Engineer: The target is an ABM domain-containing protein, with this sequence: MFVRIVKMGFQPEKIDEFLANFEENKDKIRGFEGCQFLELYRGKDNTNQFFTYSFWEDEEALENYRNSELFKSVWAKTKVLFNEKPEAWSVDKLASLD

The starting binder is a nanobody: QVQLVESGGALVQPGGSLRLSCAASGRIDGILSMRWYRQAPGKEREWVAYIYINIDITLYEDSVKGRFTISRDDARNTVYLQMNSLKPEDTAVYYCAAEGSIRGRYYEYWGQGTQVTVSS

Predicted starting complex, target first:
Amino acid sequence: MFVRIVKMGFQPEKIDEFLANFEENKDKIRGFEGCQFLELYRGKDNTNQFFTYSFWEDEEALENYRNSELFKSVWAKTKVLFNEKPEAWSVDKLASLD
Amino acid sequence: QVQLVESGGALVQPGGSLRLSCAASGRIDGILSMRWYRQAPGKEREWVAYIYINIDITLYEDSVKGRFTISRDDARNTVYLQMNSLKPEDTAVYYCAAEGSIRGRYYEYWGQGTQVTVSS
């Protein structure tokens, strides 16, 4: 299991559209085979920046998602809303406290 | 557990207005958003309006934009849906929902629904 972090910057006038698209699709993404966690964050200082934080069973699970019709549809609607180049990281979880 | 109780559903004429209420009680400190959904006979449940608790953003489904307004009263832990210019296609059971996280666990809780009928 590993963590996927995606950073996105949106045109300020497109934030509501992004959020609506996310709300329509978040349950489908969270329910995708091998997805184990999904949260969305908004930057407190730079409020046009958003981050997704997700857990995946393995790299194959993430690759299957990224090749899915679900991902292709969601990403196509989302990428046209950016005002910055998106960034993404796959990272290992080294500690977890609740 | 969060308990959600909807009220305000009624029979109204086309062009009329109605305000729905959703009172939340219980462990509400982890709620991230409050929501309205609706389900018309023979159709799937669809989202109507979202209100985020920790940021000043409300979202609306396209067919209700400009006619419906979601709002909240923090003192009463209550969310409202003001519905104006009602149409027959707005006829549905309206559900209040809450989504949140407590100690890293997501939950989604639903009210029982309140019937809105728009008919001559």

How does it sit?

Analyst: Every structure and outcome here is a computed prediction, unverified by measurement. Numbering runs sequentially along each chain, not by an antibody scheme.

The nanobody lies mainly against a helical stretch of the target. Its CDR2 residues Tyr52, Ile57 and Leu59 gather around target Leu19, while framework Trp47 covers target Ala20. Target Glu23 meets binder Tyr50, Tyr52 and Arg35. In CDR3, Glu99 pairs with target Lys26, though close to the target's negative Glu23 and Asp27.

Engineer: True or false: the first step, R35Y/I55V, would cost some predicted binding.

Analyst: True, the model expects a loss. Binder Arg35 forms a salt bridge with target Glu23, and binder Ile55 rests against target Arg42. The variant cannot be placed reliably. Losing the charge or shortening the side chain could each be responsible.

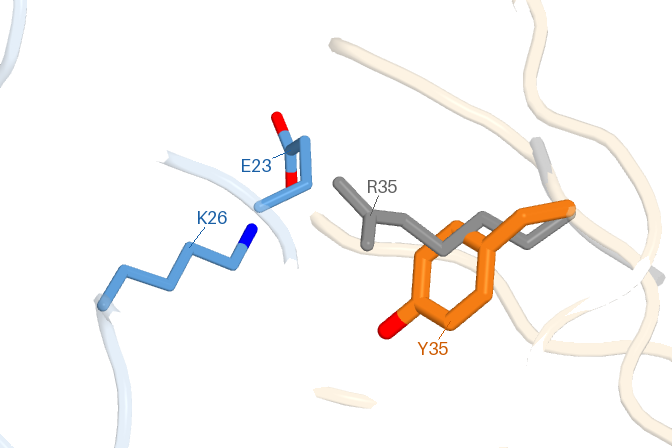
R35Y, overlaid on the earlier pose near target Glu23 and Lys26, with the old side chain gray, the new one orange and target residues blue. Each close-up shows one of several predicted models, with close polar atoms joined by dashes; a bond that most other predictions lack is treated as absent in the text.

Engineer: Is modelled binding diminished in the L59F/S101D variant?

Analyst: Yes, it is predicted to fall. Binder Leu59 fits against target Asp16 and Leu19, and binder Ser101 grazes target Glu39. No dependable pose emerges afterward. The ring may crowd the helix, or the aspartate may repel Glu39.

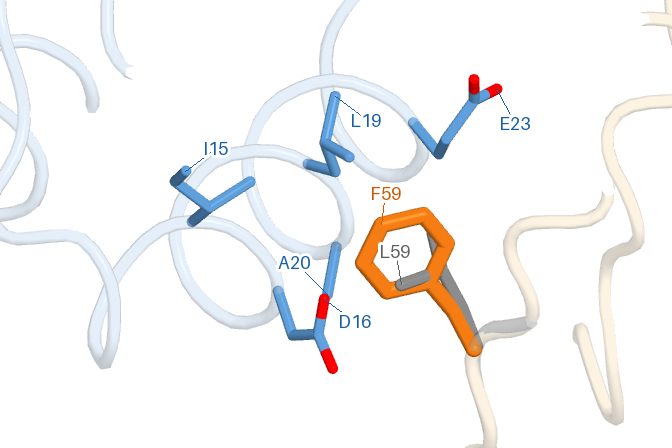
L59F, overlaid on the earlier pose near target Asp16, Leu19 and Ala20.

Engineer: Is predicted binding impaired by I55L alone?

Analyst: Yes, impaired in the model. Binder Ile55 touches target Arg42, whereas leucine leaves the docking uncertain. The two side chains are the same size, so the position of the branch probably matters.

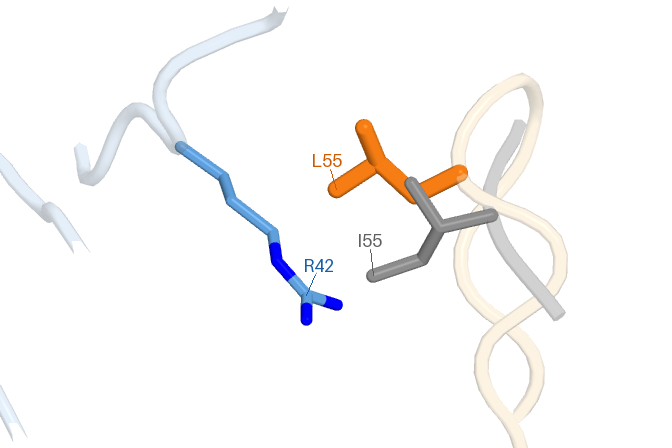
I55L beside target Arg42.

Engineer: What does I57E/Y106L do to the computed strength of the complex?

Analyst: It is expected to weaken it. Binder Ile57 lies on target Leu19, binder Tyr106 has no consistent partner, and the variant has no clear placement. A charge beside hydrophobic Leu19 is plausibly costly, though Y106L may contribute.

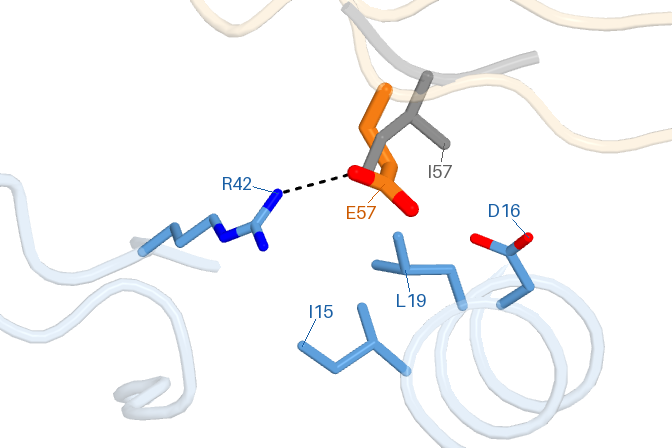
I57E among target Ile15, Asp16, Leu19 and Arg42.

Engineer: Does T58Y/L59I give the target a stronger predicted partner than the best design so far?

Analyst: No, a weaker one, as modelled. Binder Thr58 only brushes target Asp16, while binder Leu59 contacts both Asp16 and Leu19. Added bulk or altered branching might spoil that fit, but there is no trustworthy pose to tell.

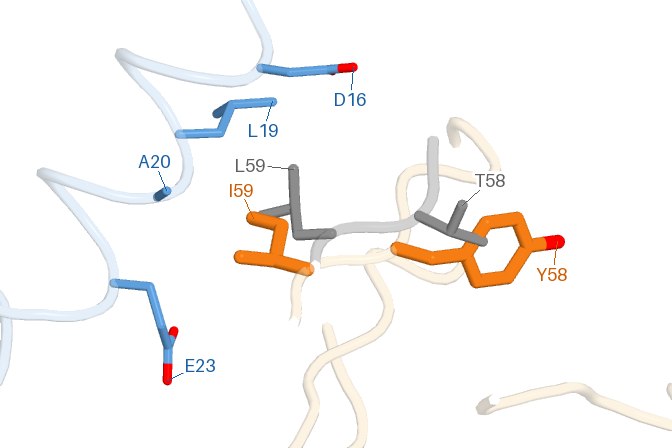
T58Y/L59I near target Asp16, Leu19, Ala20 and Glu23.

Engineer: True or false: Y52V/I55W would cost the binder some expected binding.

Analyst: True, predicted binding drops. Binder Tyr52 leans on target Leu19 and hydrogen-bonds to target Glu23, a bond valine's side chain cannot make. Tryptophan may also be too bulky beside target Arg42. The variant's own contacts are unresolved.

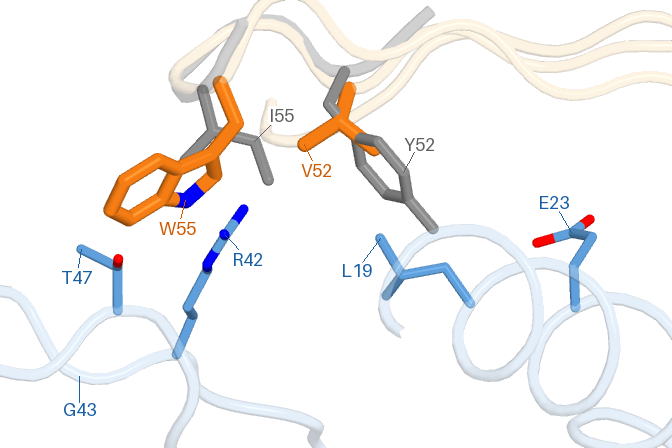
Y52V/I55W near target Leu19, Glu23 and Arg42.

Engineer: Is computed binding diminished with I53T/G104R?

Analyst: No, it is predicted to be greatly enhanced, and this replaces the start as the best design so far. Binder Gly104 hardly reaches target Phe37. Arg104 lies against that ring and forms a salt bridge with target Glu39, a pairing that suits a long side chain with a positive tip. Binder position 53 has no lasting contact before or after, so arginine is the likelier cause, although the edits are not separated.

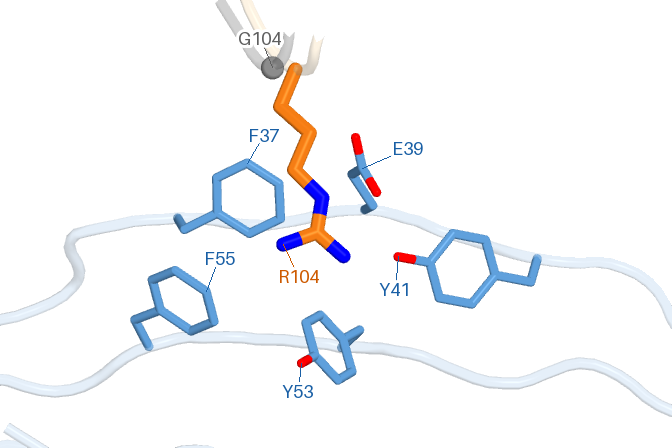
G104R near target Phe37, Glu39 and Tyr41.

Engineer: On that new design, is predicted binding impaired by I55L/R103K?

Analyst: Yes, severely, in the model. Binder Ile55 meets target Arg42, binder Arg103 skims target Asp98, and the variant finds no convincing pose. I55L is also unfavorable alone, which makes it a suspect without clearing R103K.

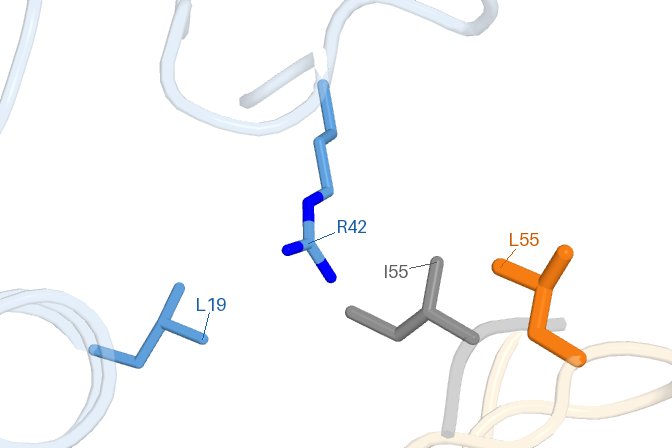
I55L near target Leu19 and Arg42.

Engineer: What does L59H/R104Y do to the modelled complex?

Analyst: It is predicted to weaken it greatly. Histidine brings polarity where binder Leu59 meets target Leu19, and tyrosine lacks the charge that pairs binder Arg104 with target Glu39. Either could matter, as the new arrangement is uncertain.

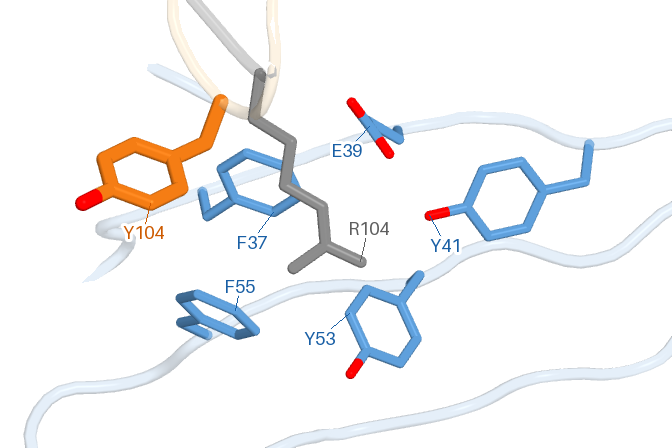
R104Y, overlaid on the earlier pose near target Phe37, Glu39 and Tyr41.

Engineer: Is G100Q/R104Y expected to make a stronger partner than the best design so far?

Analyst: No, the prediction is a weaker one. Binder Tyr104 rests against target Phe37 and Glu39, but the salt bridge is gone. Binder position 100 has no stable contact either way. This suggests that packing alone cannot replace arginine's charge, though G100Q may play a part.

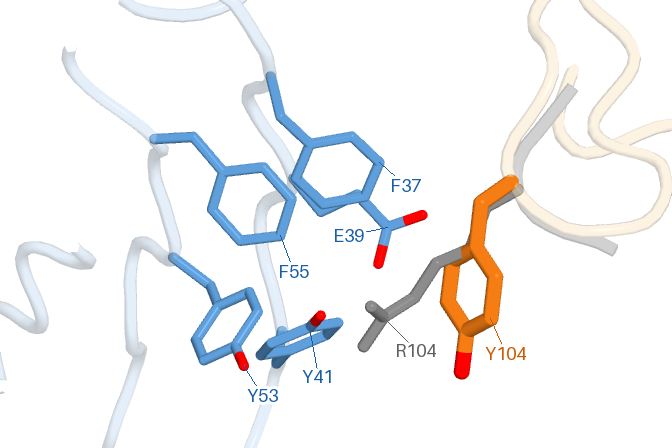
R104Y near target Phe37, Glu39 and Tyr41.

Engineer: True or false: R35I/L59I would cost some modelled binding.

Analyst: True, a loss is predicted. Binder Ile59 keeps target Asp16 and Leu19 and adds Ala20 and Glu23, and binder Tyr50 gains a hydrogen bond to Glu23. But binder Ile35 no longer engages the target, and losing arginine's salt bridge to Glu23 may outweigh those additions. More contacts need not mean a better design.

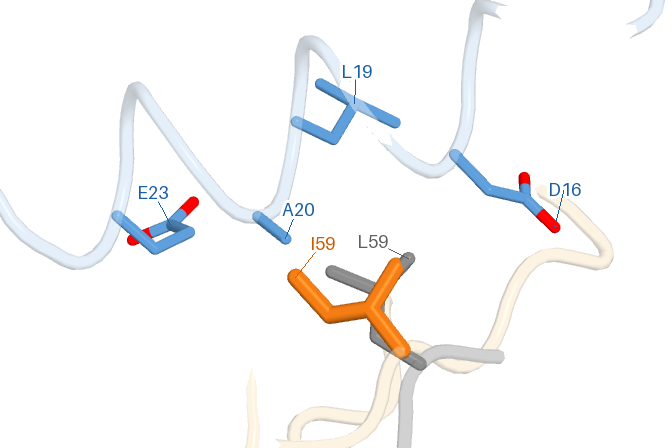
L59I near target Asp16, Leu19, Ala20 and Glu23.

Engineer: Is computed binding impaired by Y50K?

Analyst: Yes, it is expected to suffer. Like the tyrosine, binder Lys50 lies against target Glu23. It adds a salt bridge, and binder Trp47 now touches Glu23 too. However, the lysine sits near target Lys26, and binder Tyr52 loses its hydrogen bond to Glu23. Those costs seem to exceed the gains.

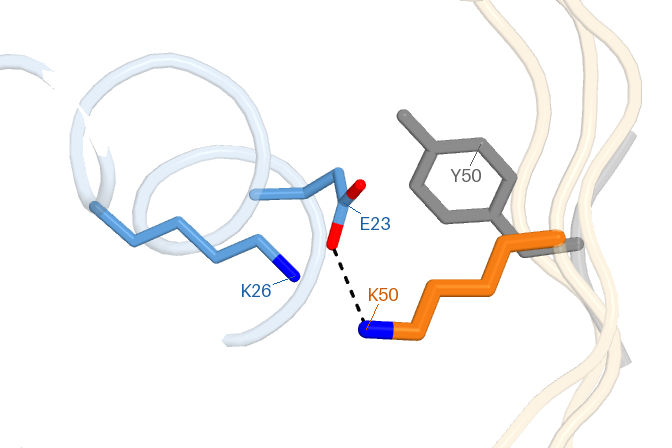
Y50K beside target Glu23 and Lys26.

Engineer: What does Y50R do to the predicted strength of the complex?

Analyst: It weakens it sharply in the model. Binder Tyr50's contact with target Glu23 gives way to no reliable placement at all. As with lysine, losing the ring and adding a positive charge near target Lys26 may be to blame.

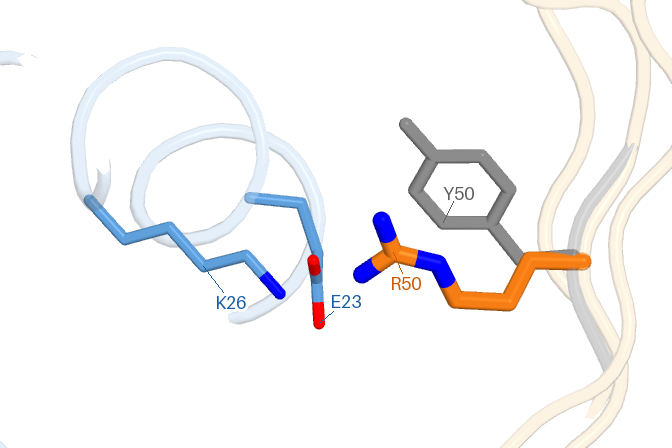
Y50R, overlaid on the earlier pose near target Glu23 and Lys26.

Engineer: Does Y52I give the target a stronger modelled partner?

Analyst: No, a far weaker one is predicted. Binder Tyr52 serves both target Leu19 and Glu23, and the variant has no settled pose. Isoleucine, like valine earlier, is hydrophobic but lacks the reach and hydroxyl this position appears to need.

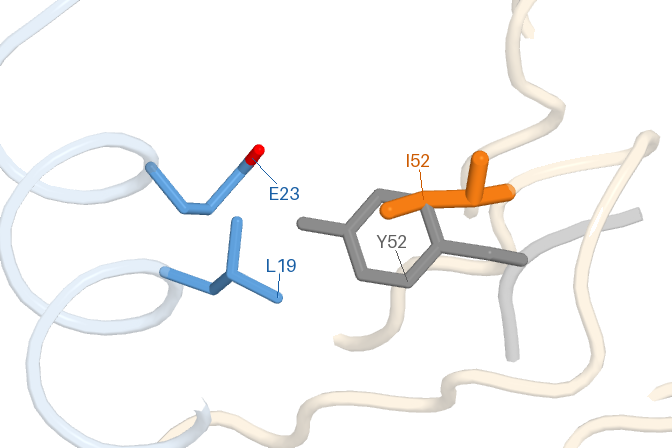
Y52I beside target Leu19 and Glu23.

Engineer: True or false: E99Q/R104M would cost some predicted binding.

Analyst: True, and the computed loss is large. The edits remove the charges behind two salt bridges, binder Glu99 to target Lys26 and binder Arg104 to target Glu39. The variant's placement is unclear, and neither edit can be singled out.

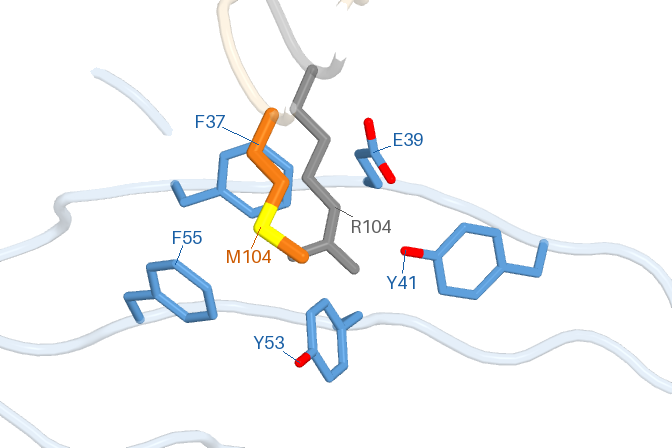
R104M near target Phe37, Glu39 and Tyr41.

Engineer: Is expected binding diminished in the Y106R variant?

Analyst: No, predicted binding is enhanced, and the edit joins I53T/G104R in the best design so far. Binder Tyr106 has no regular contact, whereas Arg106 forms a salt bridge with target Asp27. That apparently outweighs its closeness to target Lys26.

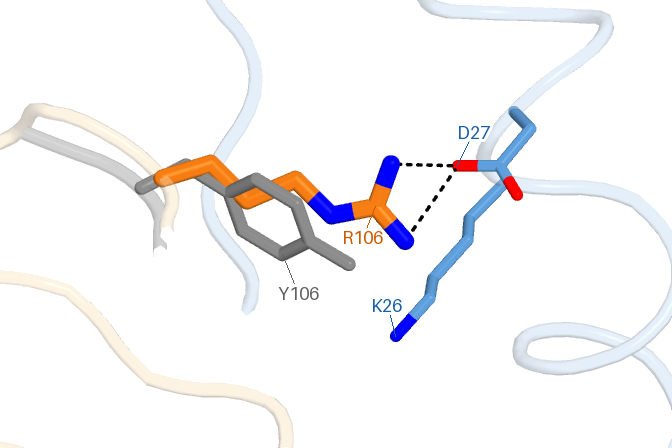
Y106R beside target Lys26 and Asp27.

Engineer: Building on that step, is modelled binding impaired by I57Y/G100Q?

Analyst: Not at all. It is predicted to improve, and both edits are kept. Binder Ile57 touches only target Leu19, while Tyr57 spans target Ile15, Asp16, Leu19 and Arg42 and hydrogen-bonds to Asp16. Binder Arg104 gains a hydrogen bond to target Tyr41, although binder Ile55 leaves Arg42. Binder position 100 still has no steady partner, so the broad ring with its polar tip is the likelier contributor, but no variant isolates it.

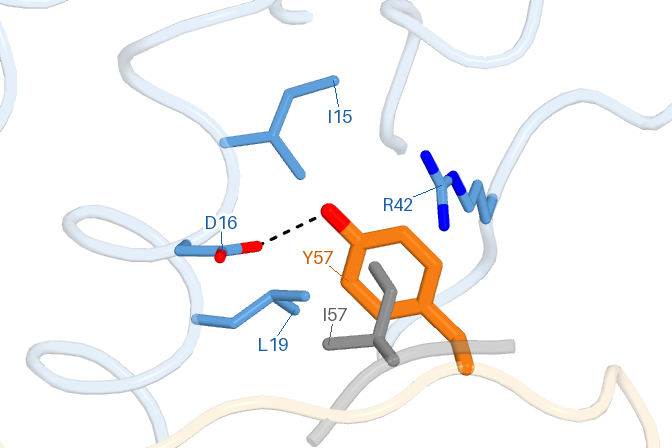
I57Y among target Ile15, Asp16, Leu19 and Arg42.

Engineer: Which design ranks highest overall?

Analyst: The one carrying I53T/I57Y/G100Q/G104R/Y106R. It ranks far above the start, with a moderately confident predicted interface. Its sequence is: QVQLVESGGALVQPGGSLRLSCAASGRIDGILSMRWYRQAPGKEREWVAYIYTNIDYTLYEDSVKGRFTISRDDARNTVYLQMNSLKPEDTAVYYCAAEQSIRRRRYEYWGQGTQVTVSS

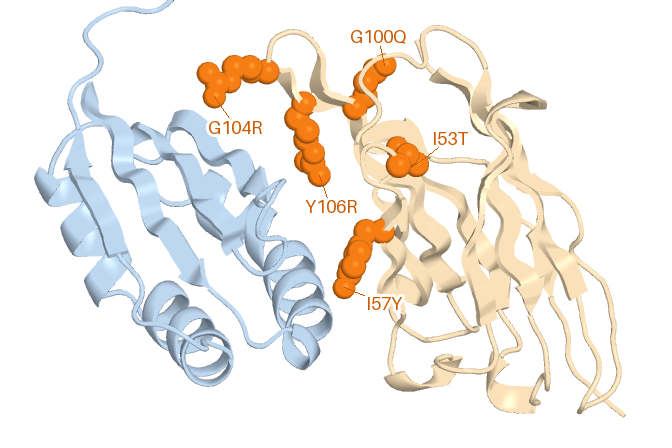
The whole final complex, with the target pale blue, the binder pale orange and side chains that differ from the start as orange spheres.

Engineer: What does this target want from a binder?

Analyst: Along the target's helix, the predictions favor aromatic and hydrophobic cover. That means binder Trp47 on Ala20, Leu59 on Leu19 and Ala20, Tyr50 on Glu23, and tyrosines at 52 and 57, which touch Leu19 while hydrogen-bonding to nearby acids.

In CDR3 they favor matched charges: Arg104 for target Phe37, Glu39 and Tyr41, Arg106 for target Asp27, and probably Glu99 for target Lys26. Keeping binder Arg35 looks prudent, although it is never changed alone and its salt bridge is absent from the final model. Binder Thr53 and Gln100 have no demonstrated role.

The predictions disfavor positive charges at binder position 50, smaller aliphatic residues at 52 and leucine at 55. With less certainty, because those edits come in pairs, they also disfavor an acid at 57, replacing Leu59 and an uncharged residue at 104.